The starting design was an 80-residue minibinder directed at a phosphohistidine phosphatase from Actinomycetes. It laid its third, fourth and fifth β-strands against the target and extended a loop toward a cluster of basic residues. Every structure and binding outcome described here came from computation, and none from measurement.

Target sequence: MKTLVLLRHAKAETENELGDHLRALSAKGRTQAARLGELIRAETEVDTVLVSSALRTKETYRLLSAEEAEWPSGTSMDALYEAGPRELMDILGELPEDKTSVMVVGHEPTMSSLAHLLHDAKDEIAQQIRLGVPTATACVIDVPVAWSELERNSCHVRAVIRPED

Starting binder sequence: MEFRISRSDIPDDVLNNGDSGSYTFKPDYPDYVFEFRLYDDEYPDKPRLAIYVFEKDSDGNESLLDFSMFDIENKEEFIV

This is the structural model for those sequences.
């Protein structure tokens, strides 16, 4: 059994004179991000992290991993900045099979739509993620197949977690 | 399978107000539900239109079949 965590970055500032790629986290977003690490570790260990190259996703990972030892170095990937859910599924399909707990820190609508595409049930979780998730939301997914065999309805979203406030 | 959506299929509430969850039945695709969302909070300088395709089972329950995201500027047709 593998685990996949799909995390939408924490709340970002809406204004950015330097362009969208360089929009930073807001003060609220920094508080959210600092709390995510504990919440995610309560659900799963993480041995691999893929992070979109946008500043807001990098800051999210930096803050959630700052106070706990044993978070891996995140791999920054330009491809994650605009990947759709099928492109992300292809990226995940190329992972080494000995990586058993993978987190992606990315963007909407891809985080929720991939979680929904992979989900194997028509339940309350499916309704919760149907048309998106808020910032700082992680979908924790049980992956009972090889990364190379990811496909529609092949996994199970176990939890949708977010810092309270 | 390829779904052709025209700009006129998109509810004005989505395009003007950023509403989500608005759907359109299309006679050409009777077993599918189309939902739309304009993502103006994730990409505030260049809002993106998401088009979700849901498949209905025999009980009427919906599951996401496919999804595409588009720059809405100067587009009259969307292929999902």
């Amino acid at each position: 059994m593998k685990t996949l965590v799909l995390l939408r970055h924490a709340k970002a500032e809406t204004e950015n004179e330097l362009g969208d790629h360089l929009r930073a986290l807001s003060a609220k977003g920094r508080t959210q991000a600092a709390r995510l690490g504990e919440l995610i570790r309560a659900e799963t260990e993480v041995d691999t992290v893929l992070v979109s190259s946008a500043l807001r996703t990098k800051e999210t990972y930096r803050l959630l991993s700052a106070e706990e030892a044993e978070w891996p170095s995140g791999t920054s990937m330009d491809a994650l900045y605009e990947a759709g859910p099928r492109e992300l599924m292809d990226i995940l399909g190329e992972l080494p099979e000995d990586k058993t707990s993978v987190m992606v820190v990315g963007h909407e609508p891809t985080m929720s739509s991939l979680a929904h595409l992979l989900h194997d049930a028509k339940d309350e979780i499916a309704q919760q993620i149907r048309l998106g998730v808020p910032t700082a939301t992680a979908c924790v997914i049980d992956v009972p197949v090889a990364w190379s065999e990811l496909e529609r309805n092949s996994c199970h979203v176990r939890a949708v977690i977010r810092p309270e406030d | 399978m390829e779904f052709r959506i025209s700009r006129s299929d998109i509810p004005d509430d989505v395009l003007n107000n950023g509403d989500s969850g608005s759907y359109t039945f299309k006679p050409d695709y009777p077993d599918y539900v189309f939902e739309f969302r304009l993502y103006d909070d994730e990409y505030p300088d260049k809002p993106r239109l998401a088009i979700y395709v849901f498949e209905k089972d025999s009980d009427g329950n919906e599951s996401l079949l496919d999804f595409s995201m588009f720059d809405i500027e100067n587009k009259e047709e969307f292929i999902v």

On that loop, binder E42 sat among target R8, H9, R23, R56, H107 and E108. The strands covered a partly nonpolar patch containing target P109, L117 and L131, bordered by salt bridges to target E82, R86, K122, R130 and R152. This design served as the initial running best.

## Candidate 1: position 42

The mutation of E to D at position 42 severely compromised predicted affinity. Binder E42 had formed salt bridges with target R8 and R56 and hydrogen bonds with H9 and H107, with further bonds involving the backbone. With D, no reliable complex was modelled. D keeps the charge but is a methylene shorter, which suggested that reach mattered.

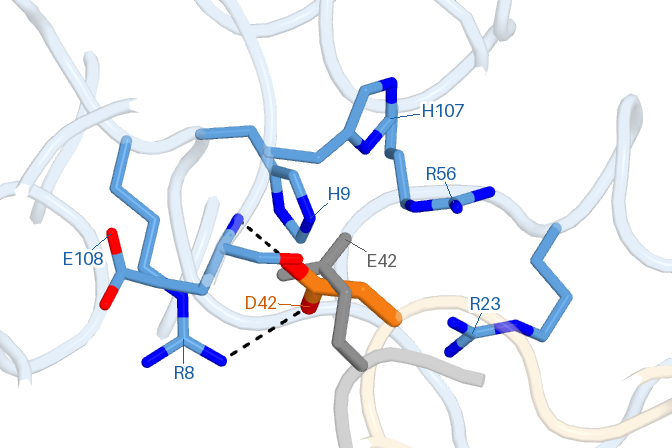
E to D at position 42, with the old side chain in gray, the new one in orange, and target R8, H9, R23, R56, H107 and E108 in blue. In every panel, a dashed line is a polar contact in that particular model; the description keeps to bonds found in a majority of the models.

## Candidate 2: position 42

Judged against the running best, E to K at position 42 conferred greatly diminished predicted binding. The variant could not be placed on the target with confidence. A positive amine cannot replace a carboxylate in salt bridges to target R8 and R56, and would probably be repelled by them.

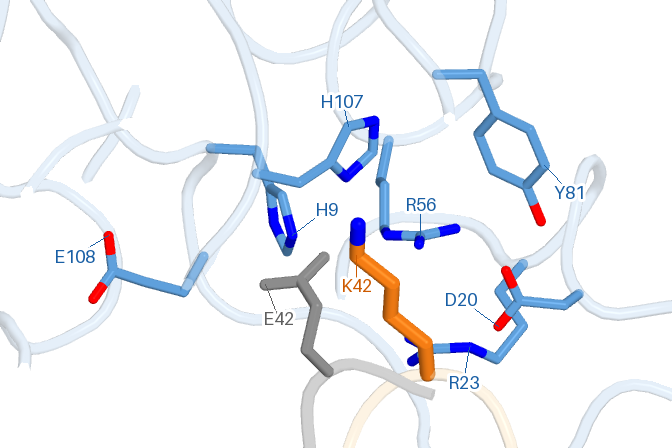
E to K at position 42, laid onto the earlier design's pose near target H9, R23, R56, H107 and E108.

## Candidate 3: position 35

With E to R at position 35, the binder's modelled hold on the target was essentially unchanged, and the mutation was not kept. Binder E35, on strand 3, had paired with target R130 and touched L131. R35 brought a like charge close to R130 but lay against both residues, while binder Y43 gained contact with target Y81. These contacts may have offset the lost salt bridge.

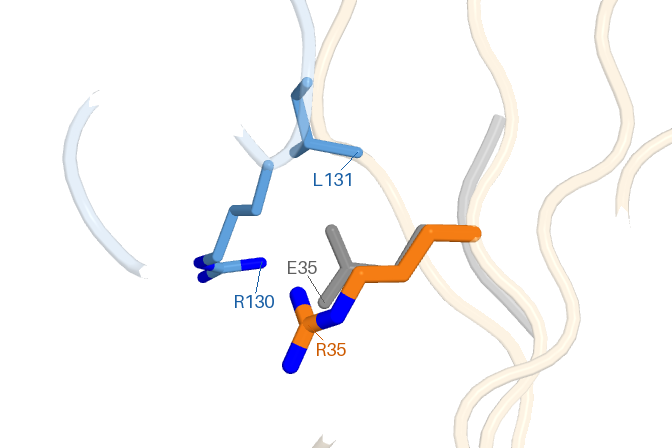
E to R at position 35, beside target R130 and L131.

## Candidate 4: position 42

Modelling E to A at position 42 suggested much poorer binding, and gave no dependable arrangement of the two proteins. A methyl group offers nothing to the target arginines and histidines that had surrounded the carboxylate. Removing the acid was thus costly even without introducing an opposing charge.

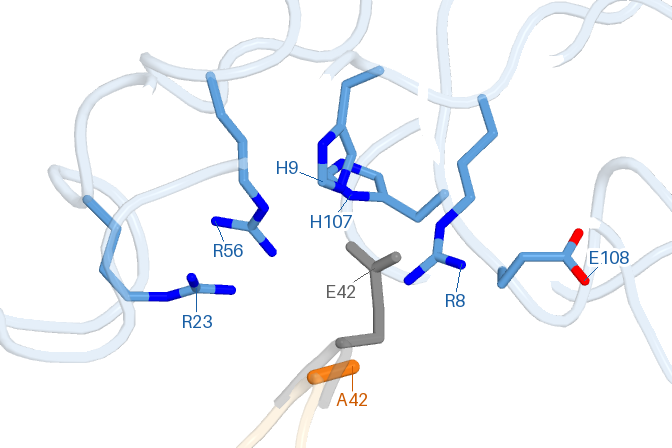
E to A at position 42, superimposed on the earlier design's pose among target R8, H9, R23, R56, H107 and E108.

## Candidate 5: position 48

The variant with R to A at position 48 was predicted to bind far less strongly than the running best. Binder R48, on strand 4, had formed a salt bridge with target E82, and without it the placement became uncertain. This charge pair probably helped fix the binder's orientation.

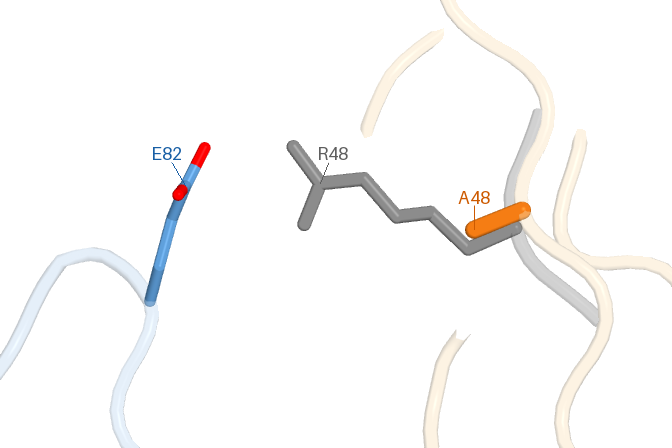
R to A at position 48, opposite target E82.

## Candidate 6: position 64

After mutation of L to S at position 64, affinity was expected to decrease. Binder L64, on strand 5, had nestled against target S113, H116 and L117. Of these, S64 reached only H116, although its backbone still bonded to target R152. Binder Y39 also lost its hydrogen bond to the target L131 backbone. A small polar side chain apparently covered this helical surface too poorly.

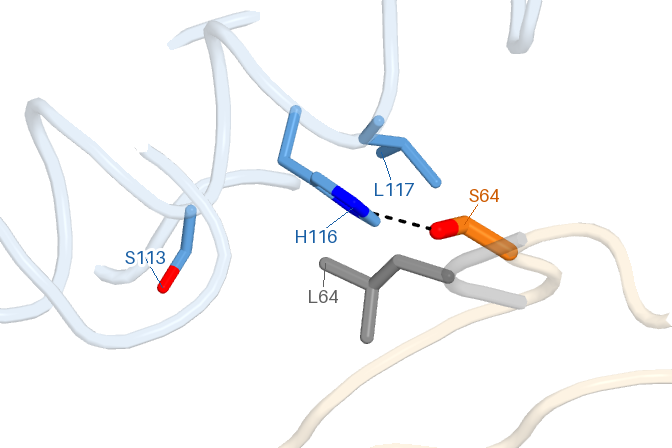
L to S at position 64, facing target S113, H116 and L117.

## Candidate 7: position 63

The mutation of S to V at position 63 compromised predicted affinity. Binder S63, on strand 5, had hydrogen-bonded to target R152, and the variant yielded no trustworthy docking. V has no hydroxyl and adds a branch, so either the missing bond or the extra bulk could have been responsible.

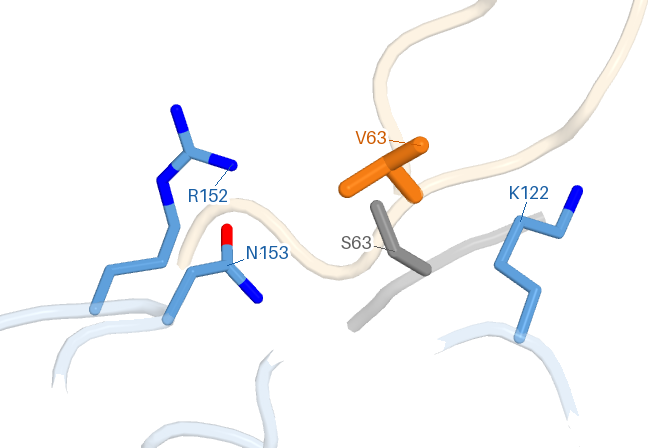
S to V at position 63, near target K122, R152 and N153.

## Candidate 8: position 52

Relative to the running best, Y to G at position 52 conferred sharply diminished predicted binding. The ring of binder Y52, on strand 4, had rested against target L131; without it, no convincing complex emerged. G removes that nonpolar surface and is also a poor strand former, so the binder's own sheet may have suffered.

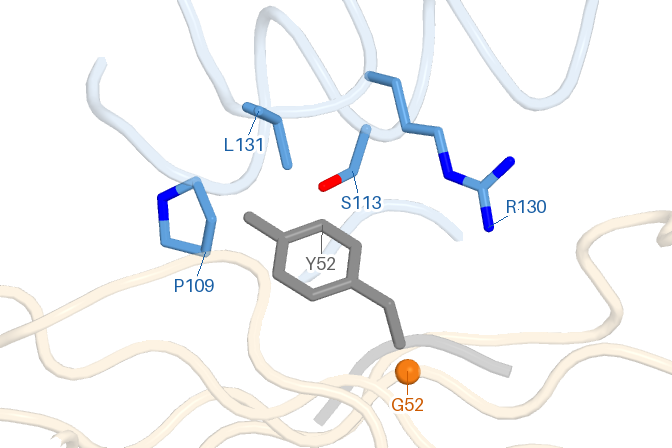
Y to G at position 52, with target P109, S113, R130 and L131.

## Candidate 9: position 64

With L to A at position 64, the computed hold on the target loosened. Binder A64 kept the backbone hydrogen bond to target R152 but lost the contacts with S113, H116 and L117. Since A is nonpolar and fared poorly as S had, the site seemed to require sufficient size as well.

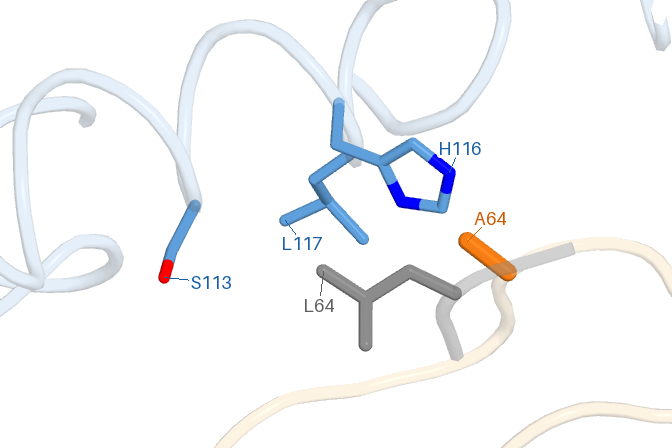
L to A at position 64, across from target S113, H116 and L117.

## Candidate 10: position 37

Modelling R to I at position 37 suggested poorer binding, with the binder's location left in doubt. Binder R37, on strand 3, had hydrogen-bonded to the backbone of target L131. I is shorter and has no side-chain donor, and added hydrophobicity seemingly could not stand in for that bond.

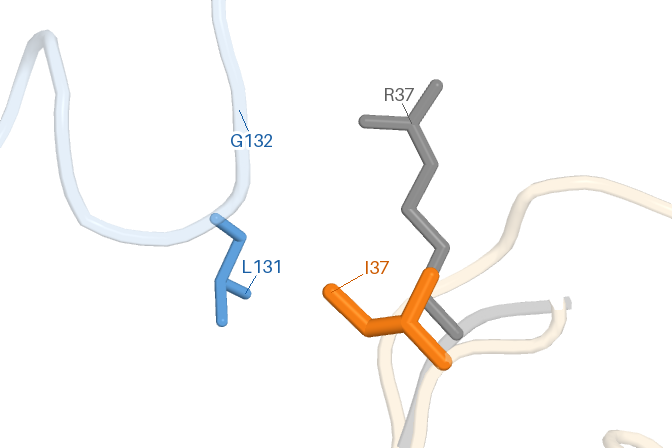
R to I at position 37, next to target L131 and G132.

## Candidate 11: position 39

The variant with Y to F at position 39 was predicted to bind more strongly, and became the running best. On strand 3, binder F39 kept the ring's contacts with target E108 and P109 but gave up the hydrogen bond to the L131 backbone. Binder Y43 gained contact with target Y81, while binder L65 lost a backbone bond to target R86. The ring appeared to be the useful part, perhaps because a partly buried hydroxyl does not always repay the cost of shedding water.

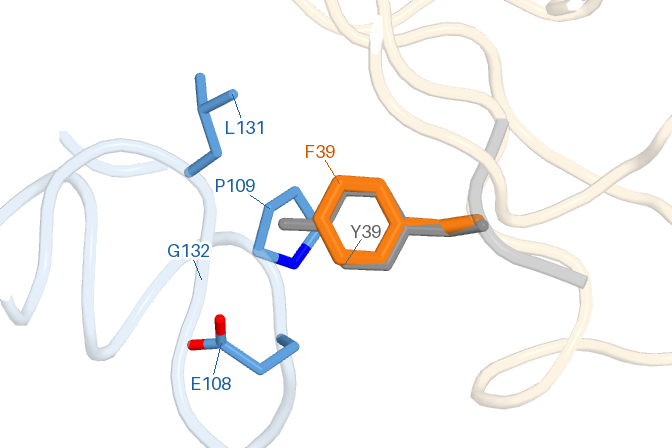
Y to F at position 39, among target E108, P109, L131 and G132.

## Candidate 12: position 50

After mutation of A to Y at position 50, affinity was expected to fall steeply. Binder A50, on strand 4, had only grazed target P109, whereas Y50 pressed against it. Elsewhere, binder F54 lost contact with target H116, binder S63 with target R152, and binder L64 with target L117. The large ring probably wedged the surfaces apart.

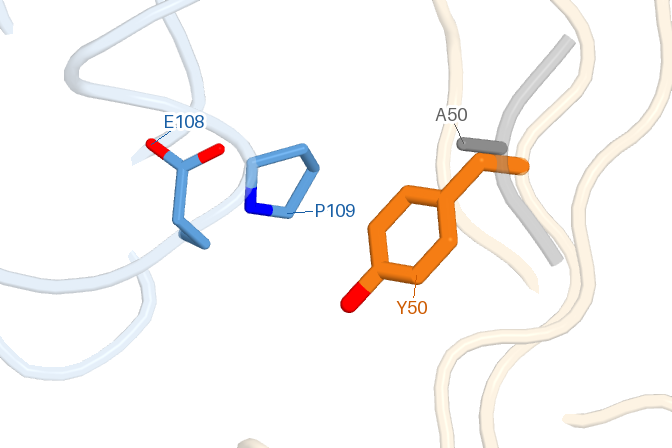
A to Y at position 50, beside target E108 and P109.

## Candidate 13: position 65

The mutation of L to E at position 65 reduced predicted affinity. Binder L65, on strand 5, had lain against target R152, and E65 formed a salt bridge with it instead. An exposed ion pair competes with water, and may have been worth less than nonpolar contact along the arginine side chain.

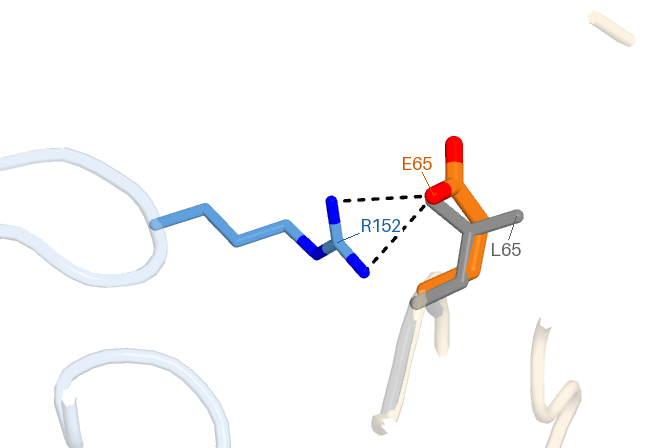
L to E at position 65, alongside target R152.

## Candidate 14: position 64

Judged against the running best, L to K at position 64 conferred diminished predicted binding. Binder K64 touched target H116 and bonded to the R130 backbone, but lost the contacts with S113, L117 and R152. Binder E62 gained a backbone bond to target K122, while binder D57 lost its salt bridge there and binder F54 left target H116. Like S and A, K missed L117, pointing to a need for nonpolar bulk rather than length alone.

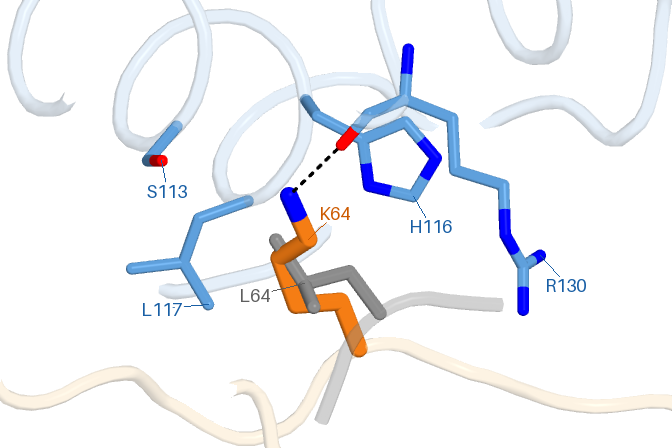
L to K at position 64, with target S113, H116, L117 and R130.

## Candidate 15: position 35

With E to K at position 35, the modelled hold loosened drastically, and no credible placement was found. The mutation removed the acid that had paired with target R130. Charge reversal alone could not explain this, because R had been tolerated, albeit before F39 was introduced. The flat guanidinium of R may lie against another arginine more readily than the amine of K, but the contacts did not settle the question.

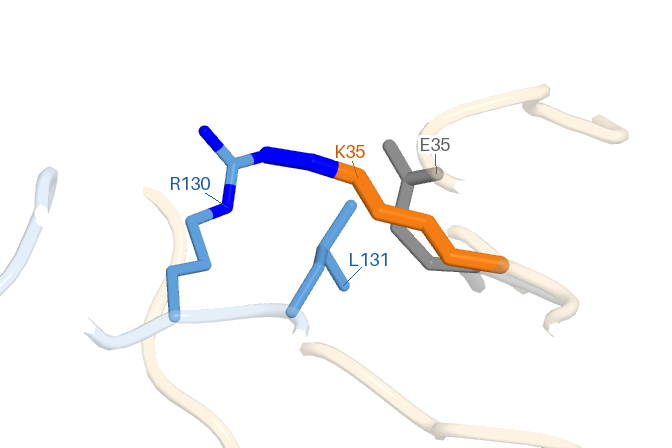
E to K at position 35, near target R130 and L131.

## Candidate 16: position 67

Modelling F to V at position 67 suggested better binding, and the mutation joined F39 in the running best. On strand 5, binder V67 kept contact with target P109 and S113 but no longer reached P85. Binder Y52 gained a hydrogen bond to the target L131 backbone, and binder L65 regained its backbone bond to target R86. Binder Y43 lost its contacts with target Y81, and binder D57 its salt bridge to target K122. The smaller, strand-favoring residue may have let the sheet settle more comfortably.

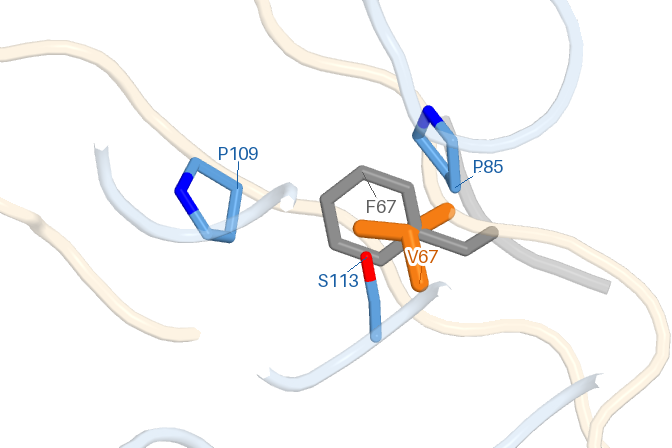
F to V at position 67, facing target P85, P109 and S113.

## Candidate 17: position 42

The variant with E to D at position 42, now made alongside F39 and V67, was predicted to bind less strongly than the running best. This time the complex could be inspected. Binder D42 still bonded to target R8 and H9, kept the bonds involving backbone and touched E108, but lost the R56 salt bridge and the H107 contacts.

Binder D41 and Y43 picked up contacts with target R23, Y81 and H107, while binder Y52 lost its bond to target L131 and binder V67 left target P109. The shorter acid seemed unable to span the whole site.

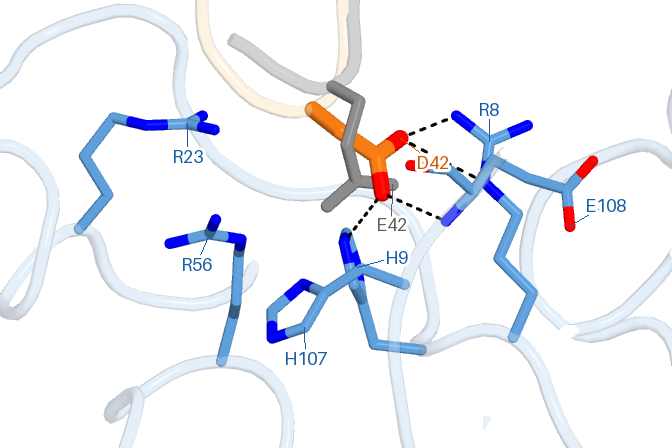
E to D at position 42 in the later background, among target R8, H9, R23, R56, H107 and E108.

## Candidate 18: position 68

After mutation of S to G at position 68, affinity was expected to increase, and the mutation was kept. Neither residue at this strand 5 position made lasting contact with the target. Binder F39 gained contact with target G132, binder E42 with target E108, and binder Y43 with the target Y81 backbone. Binder Y52, L65 and V67 lost interactions with target L131, R86 and P109, respectively. The effect was presumably indirect, and these exchanges did not clearly explain it.

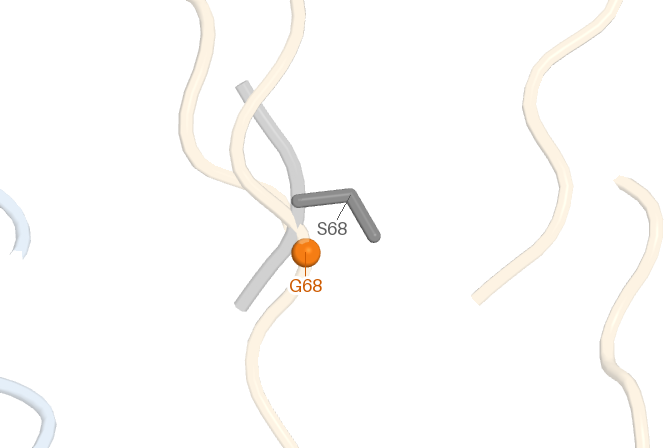
S to G at position 68, with no target residue close enough to be drawn.

## The resulting design

The best design overall carried Y to F at position 39, F to V at position 67 and S to G at position 68. It was predicted to bind far better than the starting design, with a confidently modelled interface.

Final binder sequence: MEFRISRSDIPDDVLNNGDSGSYTFKPDYPDYVFEFRLFDDEYPDKPRLAIYVFEKDSDGNESLLDVGMFDIENKEEFIV

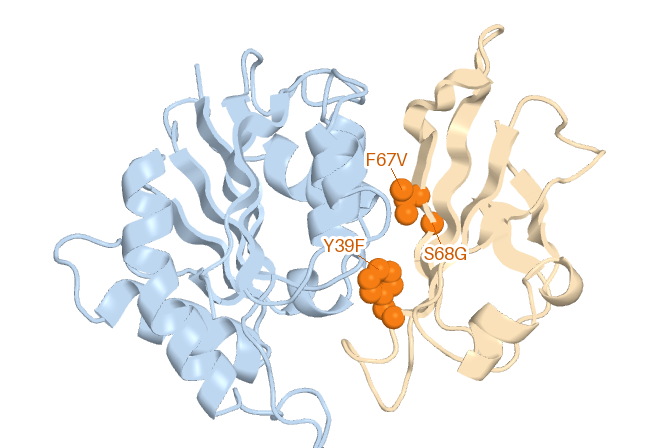
The whole final complex, with the target in pale blue, the binder in pale orange and the side chains that differ from the start as orange spheres.

## What the predictions favored

Above all, the predictions favored E at binder position 42, an acid long enough to engage target R8, R56, H9 and H107 together. They also favored R48 opposite target E82, R37 as a donor to the target L131 backbone, and S over V at position 63.

Across the sheet, they favored a fitted, largely nonpolar surface: binder F39 against target E108 and P109, Y52 against L131, L64 against H116 and L117, and L65 along R152. Smaller residues suited binder positions 50 and 67, with A and V respectively, and G helped at position 68 without touching the target.

The changes to avoid were shortening, removing or reversing the acid at position 42, stripping the side chain at 48 or 52, placing a large ring at 50, using small or charged residues at 64, and using E at 65 or K at 35. Around this target, an added contact or salt bridge did not by itself improve predicted binding.